The target is a HEAT repeat-containing protein from Halobacteriales.

Target sequence: MEDLPTDVRTVLSQLFAEGRRALAEDDDPATARESVTSAASVVRNKLPDGEFKRELRHGCERVVDLLDTGDEPADADAAVEYLAAMERRLDAVE

Starting binder sequence: SKKELKKAKKAFKKALLKIFADDEVLAEAAMKVFVRKIMKGRITLEEFKKELLKLGEDKGNESDKDVIKIAEKYYKEFKKLN

This is the structural model for those sequences.
């Protein structure tokens, strides 16, 4: 299991956590979408190609899709679950 | 004001670029994380210092004293703008 640089892992974990808290605590899907978009940029630019990168890219895309519903209410509960799962995946990498 | 917040975010990102050795992607992402944590009251000044020192450790680009000065300056700035 390859180590991620400490700065990459920490920034990603905190972006997902802030996105989750924006939804769960602040009812602010726009801020959550911004946090996840920033996380997707870090994933795209900083993670090595492979299964882990693909998983996090898919997770970020799913959260954005769940939050970008036009006139319909966002599915914040599902988005929170994806964010928490991505946080757990990052915590499992040491 | 919103203008003051934007200026403070830009200045903070420039300071973070020094810590991250000009890594635009990480500096932008870190700026967004910490501004929100500070303004929502989710991080203390001492925690912010420790987090920035930890993030700068891998790069070795700024001295610990300079990192601490950046943390103190921008924590105070974003608390004022809250």
């Amino acid at each position: 299991m390859e180590d991620l640089p400490t700065d990459v892992r920490t920034v990603l974990s905190q972006l997902f956590a802030e996105g989750r808290r924006a939804l769960a605590e602040d009812d602010d899907p726009a801020t959550a979408r911004e946090s996840v978009t920033s996380a997707a940029s870090v994933v795209r630019n900083k993670l090595p190609d492979g299964e882990f990168k693909r998983e996090l890219r898919h997770g970020c895309e799913r959260v954005v899709d769940l939050l970008d519903t036009g006139d319909e209410p966002a599915d914040a509960d599902a988005a929170v679950e994806y964010l928490a799962a991505m946080e757990r995946r990052l915590d499992a990498v040491e | 004001s919103k203008k003051e917040l934007k200026k403070a975010k830009k200045a903070f990102k420039k300071a973070l670029l020094k810590i991250f050795a000009d890594d635009e992607v990480l500096a932008e992402a870190a700026m967004k994380v910490f501004v929100r944590k500070i303004m929502k009251g989710r991080i203390t000044l001492e925690e912010f210092k420790k987090e920035l020192l930890k993030l700068g450790e891998d790069k070795g680009n700024e001295s610990d004293k300079d990192v601490i000065k950046i943390a103190e300056k921008y924590y105070k700035e974003f608390k004022k703008l809250n």

All structures and effects on binding are a model's predictions, presumably reasonable but not measured.

Trial 1 applies Leu26→Tyr and Arg36→Asp to helix 2 of the starting binder and is predicted to weaken binding. Leu26 originally rests against target Asp7, Val8 and Lys46, while Arg36 forms salt bridges with target Glu18 and Asp26. The variant cannot be placed reliably, so crowding by tyrosine and repulsion of aspartate are only possible explanations. The start remains the running best.

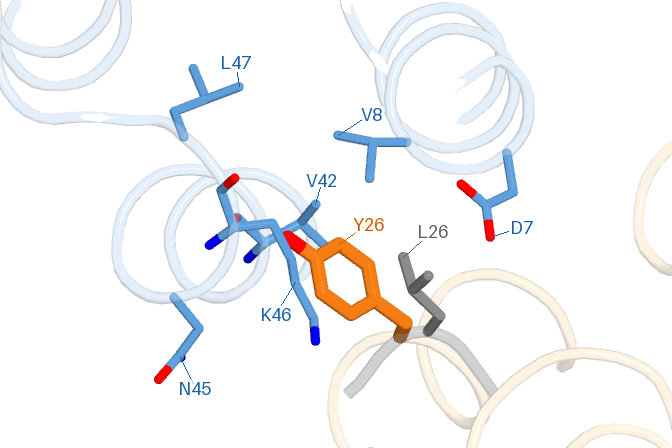
Leu26→Tyr laid onto the earlier pose, with the old side chain gray, the new one orange, and target residues, including Asp7, Val8 and Lys46, blue. The close-ups each come from a single predicted structure, whose polar contacts are dashed; the description keeps to bonds found in a majority of the models.

Trial 2 combines Phe34→Leu in helix 2 with Glu51→Val in helix 3 and is strongly favored by the calculation. Position 51 trades a hydrogen bond to target Gln14 for packing against it, and Leu34 grazes that glutamine where Phe34 had no stable contact. Removing a negative charge near an acidic surface may help, although neither edit is tested alone. Both are carried forward.

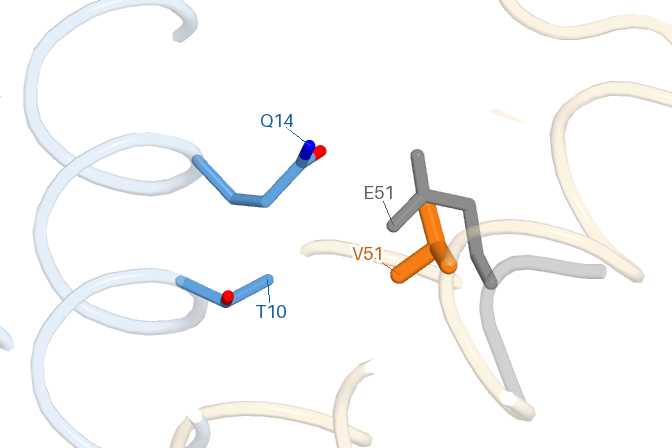
Glu51→Val beside target Thr10 and Gln14.

With Leu26→Phe and Asp58→Ala in trial 3, computed binding goes down. Phe26 keeps leucine's contacts and adds target Val42, but neighboring binder Val25 loses its hold on target Val42, Asn45 and Lys46. In helix 3, Ala58 touches target Asp7 and gives up aspartate's hydrogen bonds to target Thr6. Either loss could contribute.

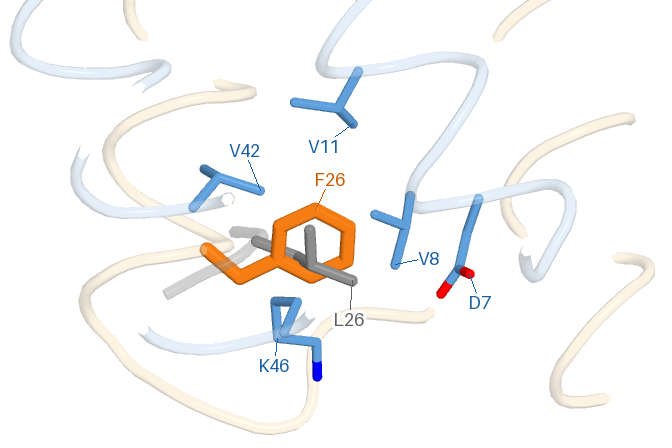
Leu26→Phe among target Asp7, Val8, Val11, Val42 and Lys46.

Trial 4, Arg36→Ser with Glu62→Val, outperforms the running best in silico. Arg36, which at this stage lies along target Glu18 and Thr31 and pairs with Glu34, gives way to a serine hydrogen-bonded to Glu18. Binder Lys40 also gains a salt bridge to target Asp28. Loop position 62 has no lasting contact in either form, so the contacts point to the serine without proving it responsible. Both edits are kept.

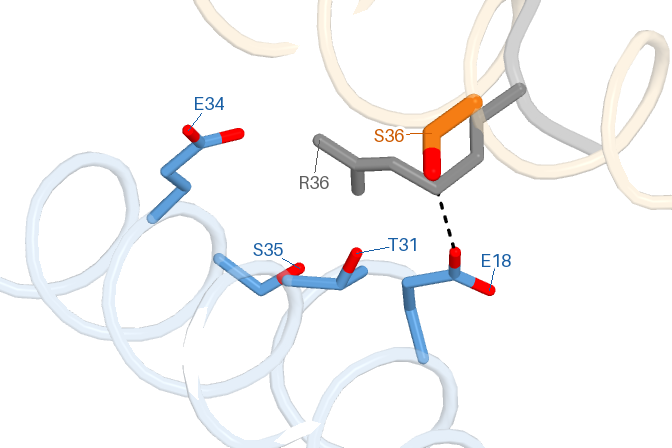
Arg36→Ser near target Glu18, Thr31, Glu34 and Ser35.

Trial 5 places Ala29→Lys and Leu34→Pro in helix 2 and is expected to give a much weaker binder. Ala29 lightly contacts target Val11, Leu15 and Val42, and Leu34 brushes target Gln14. No dependable pose emerges for the variant. A charge would plausibly suit that nonpolar patch poorly, and proline tends to disrupt helices.

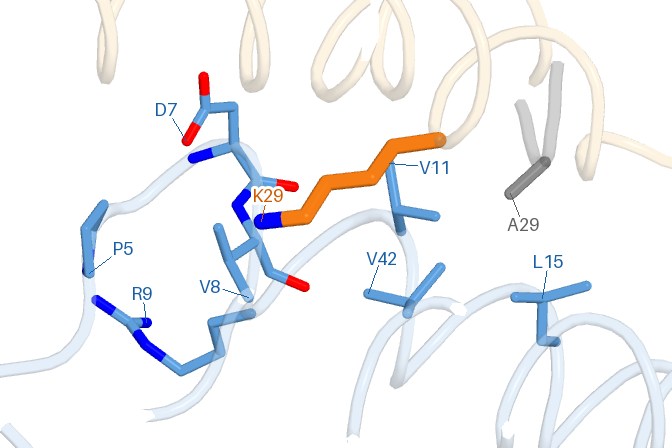
Ala29→Lys laid onto the earlier pose, near target Val11, Leu15 and Val42.

Trial 6, Lys40→Thr with Lys54→Asn, is disfavored by the calculation. Thr40 loses the salt bridge to target Asp28 and only skims Glu18. In helix 3, Asn54 removes a positive charge near target Arg9 but retains just faint contact with Thr6 and Thr10. The shorter side chains may lack the reach these positions need.

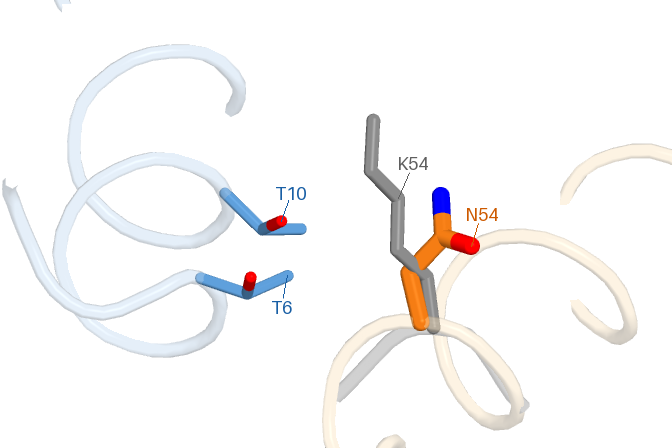
Lys54→Asn beside target Thr6 and Thr10.

In trial 7, Ser36→Asn and Val51→Asn leave predicted binding about the same. Asn36 preserves the hydrogen bond to target Glu18, and Asn51 replaces valine's packing against target Gln14 with a hydrogen bond. Each position keeps its partner, which may explain the tolerance. The running best is unchanged.

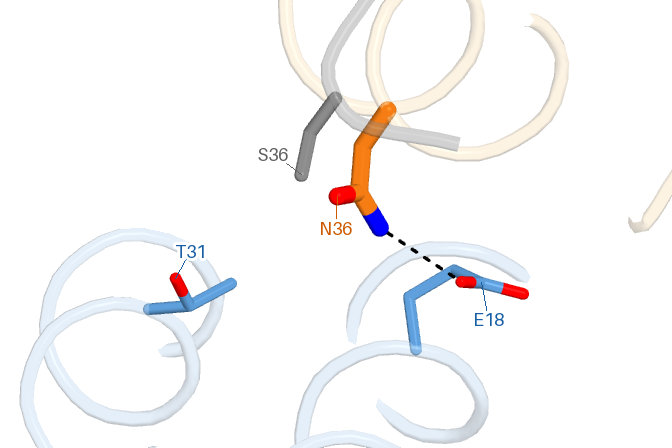
Ser36→Asn beside target Glu18 and Thr31.

Trial 8 pairs Ala29→Met with Arg42→Leu, and computed binding drops sharply. Met29 reaches target Ser38 and Val42, where alanine made only light contacts. In the loop after helix 2, Leu42 leans on target Arg21 but cannot reproduce arginine's salt bridges to target Glu18 and Asp26. The lost charge is a likely cost, although methionine's share is unresolved.

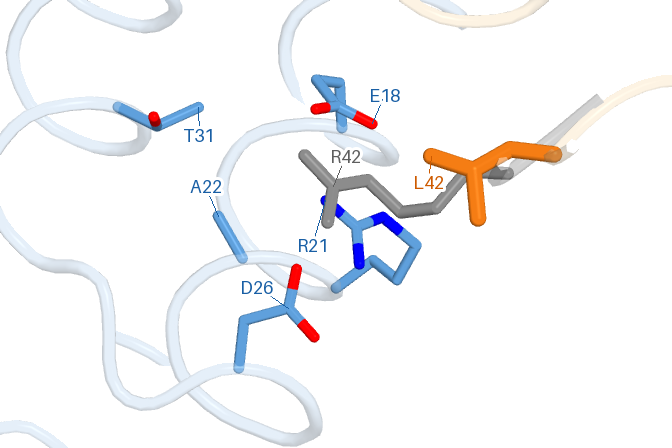
Arg42→Leu near target Glu18, Arg21, Ala22 and Asp26.

Trial 9 makes Asp23→Ile and Lys37→Asn and is predicted to weaken binding greatly. Loop residue 23 still touches target Lys46 but no longer forms a salt bridge, and binder Val25 and Leu26 lose contact with that lysine. Asn37 hydrogen-bonds to target Gln14 in place of lysine's packing there and its salt bridge to Glu18. Lost charge pairing at either site could be responsible.

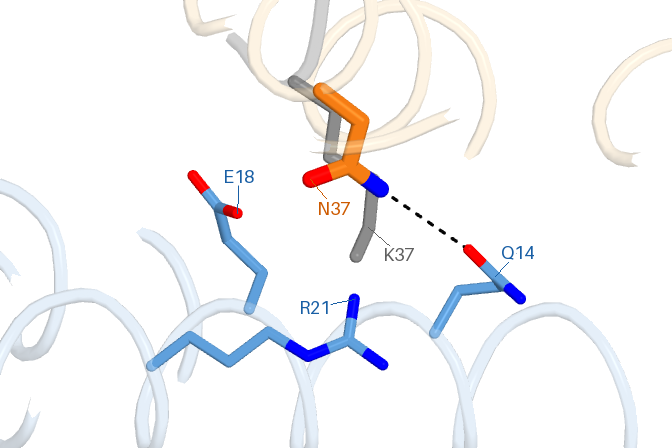
Lys37→Asn near target Gln14, Glu18 and Arg21.

Trial 10 tests Arg42→Leu alone, which underperforms in silico by a wide margin. Contact with target Arg21 again replaces the salt bridges to target Glu18 and Asp26. This edit is therefore sufficient for a large predicted loss, suggesting that these carboxylates need a positive partner on the binder's loop.

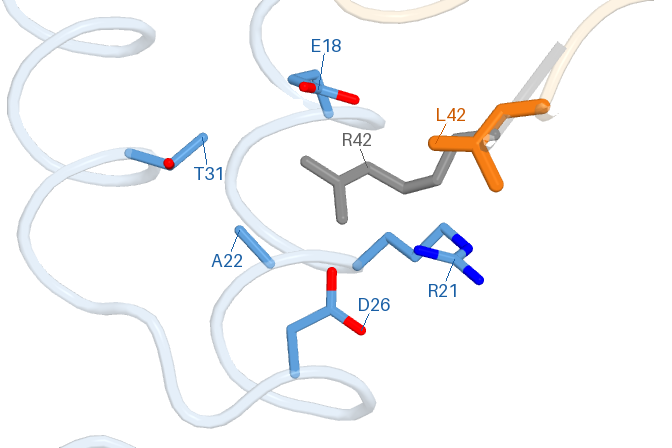
Arg42→Leu with target Glu18, Arg21, Asp26 and Thr31.

Trial 11, Ala30→Phe with Ser36→His, is heavily disfavored by the calculation. Whereas Ala30 just reaches target Val11, the phenyl ring covers target Asp7, Thr10 and Val11, and binder Phe20 and Leu26 lose contacts there. His36 keeps the hydrogen bond to target Glu18 and adds contact with Thr31. The added bulk on helix 2 may displace existing packing.

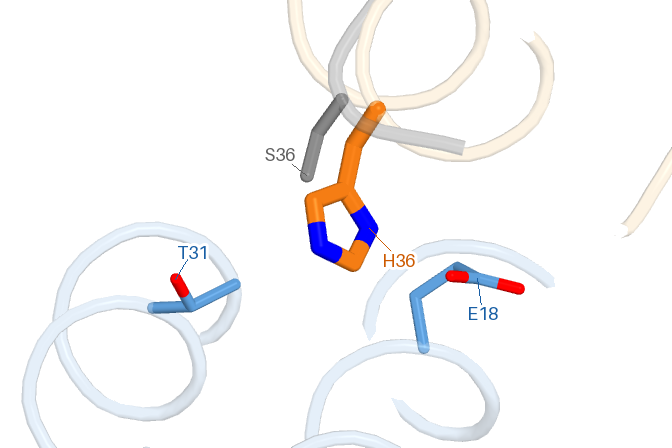
Ser36→His beside target Glu18 and Thr31.

Lys32→Leu and Arg42→Ile, in trial 12, are expected to make a weaker binder. Position 32 stays in marginal contact with target Ser38 and now grazes Glu34. Ile42 meets target Arg21 and forfeits the salt bridges to Glu18 and Asp26. Binder Lys40 takes up those acidic partners, apparently without fully compensating.

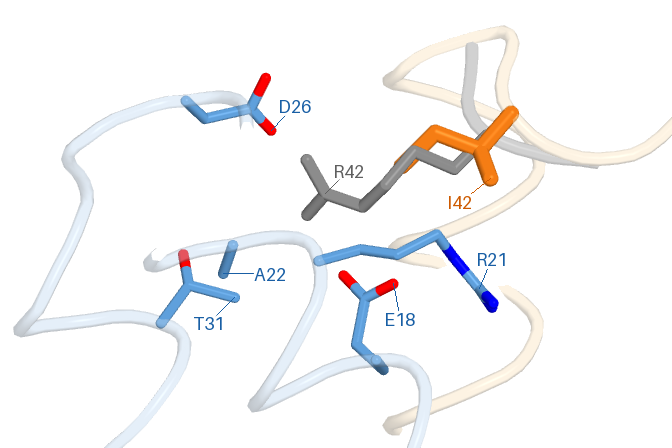
Arg42→Ile near target Glu18, Arg21, Ala22 and Asp26.

Trial 13 isolates Ser36→His, and computed binding goes down. Histidine retains the hydrogen bond to target Glu18 and extends to Thr31, but binder Lys37 and Lys40 lose their salt bridges to target Glu18 and Asp28, respectively. The ring may disturb its neighbors. The larger decline in trial 11 suggests that Phe30 carries an additional cost.

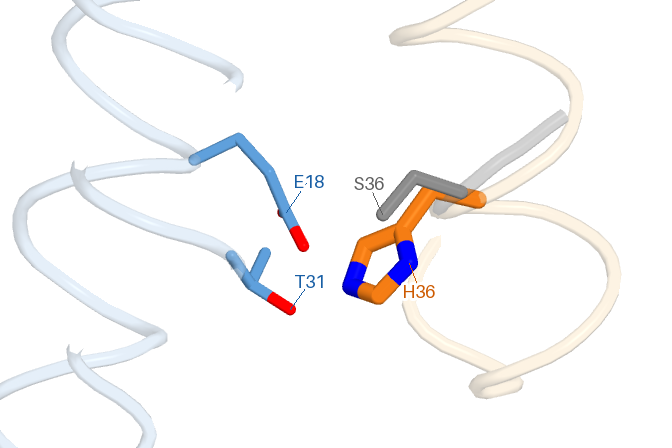
Ser36→His with target Glu18 and Thr31.

Trial 14, Lys37→Gln, is about neutral in the calculation and is not adopted. A hydrogen bond to target Gln14 replaces lysine's packing and its salt bridge to target Glu18. That bridge thus appears dispensable, which makes Asp23→Ile the likelier source of the loss in trial 9, although asparagine need not behave like glutamine.

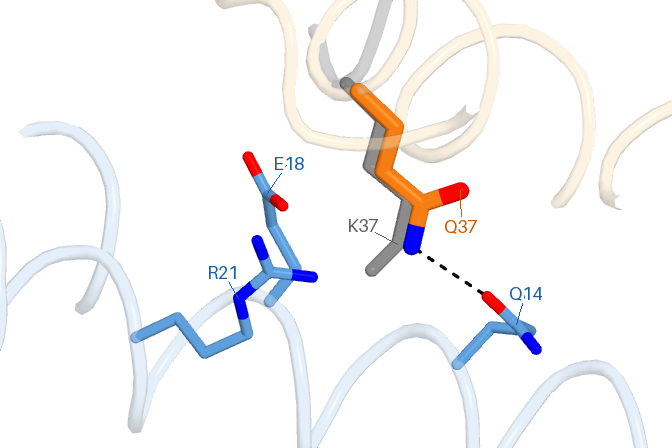
Lys37→Gln near target Gln14, Glu18 and Arg21.

Trial 15 introduces Phe20→Leu in helix 1 and is predicted to strengthen binding. Phenylalanine sits against target Asp7 and Val11, whereas leucine scarcely reaches Asp7. Binder Lys54 is no longer close to the like-charged target Arg9, but binder Asp23 now approaches target Asp7. The contacts do not readily explain the gain. Leu20 joins the running best.

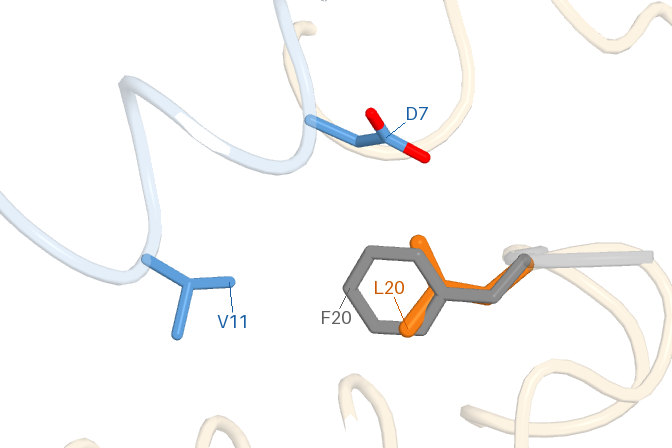
Phe20→Leu beside target Asp7 and Val11.

Trial 16 combines Val33→Ser with Arg42→Tyr and severely underperforms in silico. Val33 fits against target Gln14, Leu15 and Glu18; serine keeps Leu15 and hydrogen-bonds to Glu18 but loses Gln14. Tyr42 contacts target Arg21 and hydrogen-bonds to Asp26 in place of arginine's salt bridges. This again suggests a need for charge at position 42, though reduced nonpolar contact at 33 may contribute.

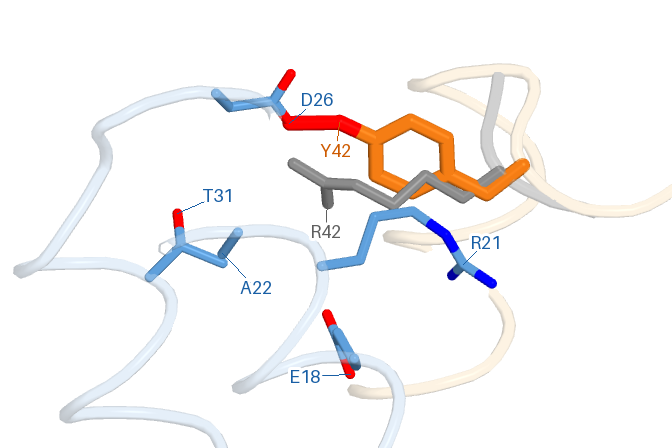
Arg42→Tyr near target Glu18, Arg21, Ala22 and Asp26.

With Ala21→Glu and Lys37→Met in trial 17, computed binding holds roughly level. Loop position 21 makes no persistent target contact before or after. Met37 lies along target Gln14 and Glu18 as lysine does, further suggesting that charge is optional here. Neither edit is retained.

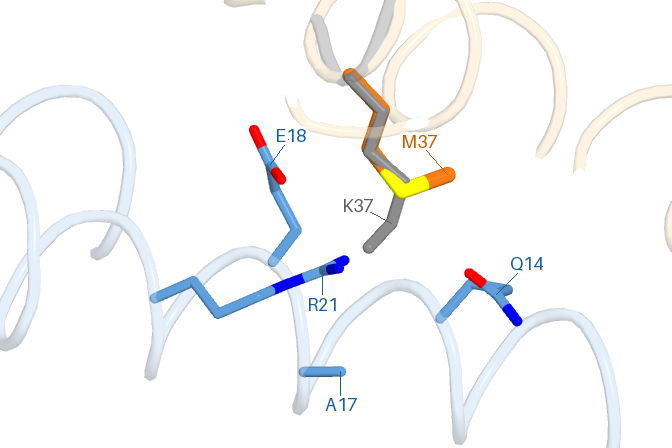
Lys37→Met near target Gln14, Ala17, Glu18 and Arg21.

Trial 18 makes Val25→Glu near the start of helix 2 and is disfavored by the calculation. Valine nestles against target Val42, Asn45 and Lys46, while glutamate offers only a hydrogen bond to Asn45. Binder Leu26 also loses contact with target Lys46. Compact nonpolar packing seems to suit this site better, and Val25 stays.

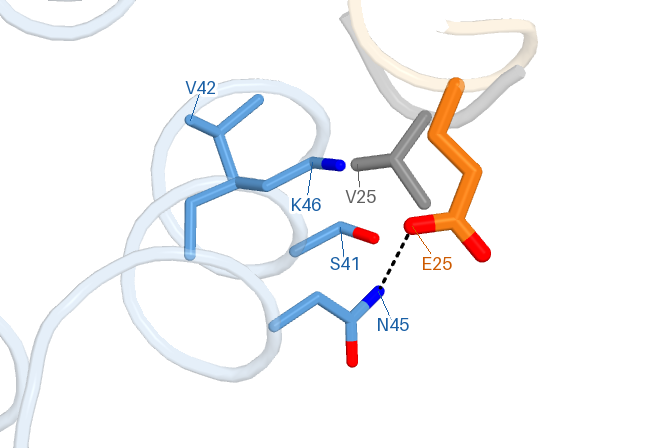
Val25→Glu among target Ser41, Val42, Asn45 and Lys46.

The best design overall is that of trial 15, which carries Phe20→Leu, Phe34→Leu, Arg36→Ser, Glu51→Val and Glu62→Val and is expected to bind far more strongly than the start.

Final binder sequence: SKKELKKAKKAFKKALLKILADDEVLAEAAMKVLVSKIMKGRITLEEFKKVLLKLGEDKGNVSDKDVIKIAEKYYKEFKKLN

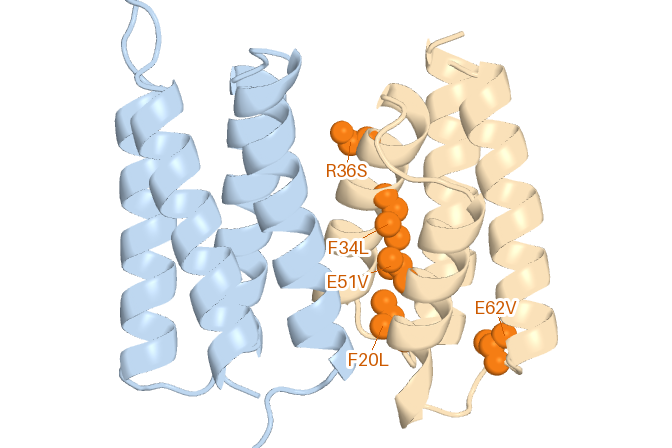
The final complex, with the target pale blue, the binder pale orange and side chains that differ from the start as orange spheres.

The predictions favor a binder whose helix 2 presents modestly sized nonpolar side chains between charged loops. Binder Val25, Leu26 and Val33 cover the target surface around Val8, Val11, Leu15 and Val42. At one end, binder Arg42 pairs with target Glu18 and Asp26, the best-supported preference in the series, and binder Lys40 pairs with target Asp28. At the other, binder Asp23 pairs with target Lys46. Helix 3 adds Val51 against target Gln14, Leu55 against target Asp7 and Thr10, and Lys59 opposite target Asp7.

The calculation also favors leucine over phenylalanine at binder position 20 and a small hydrogen-bonding residue at 36, while accepting lysine, glutamine or methionine at 37. It disfavors uncharged replacements for Arg42, glutamate at 25 and histidine at 36. On the less certain evidence of paired edits, it also argues against aromatic rings at 26 and 30, long side chains at 29, serine at 33, proline within helix 2, and removing the charges at 23 and 40.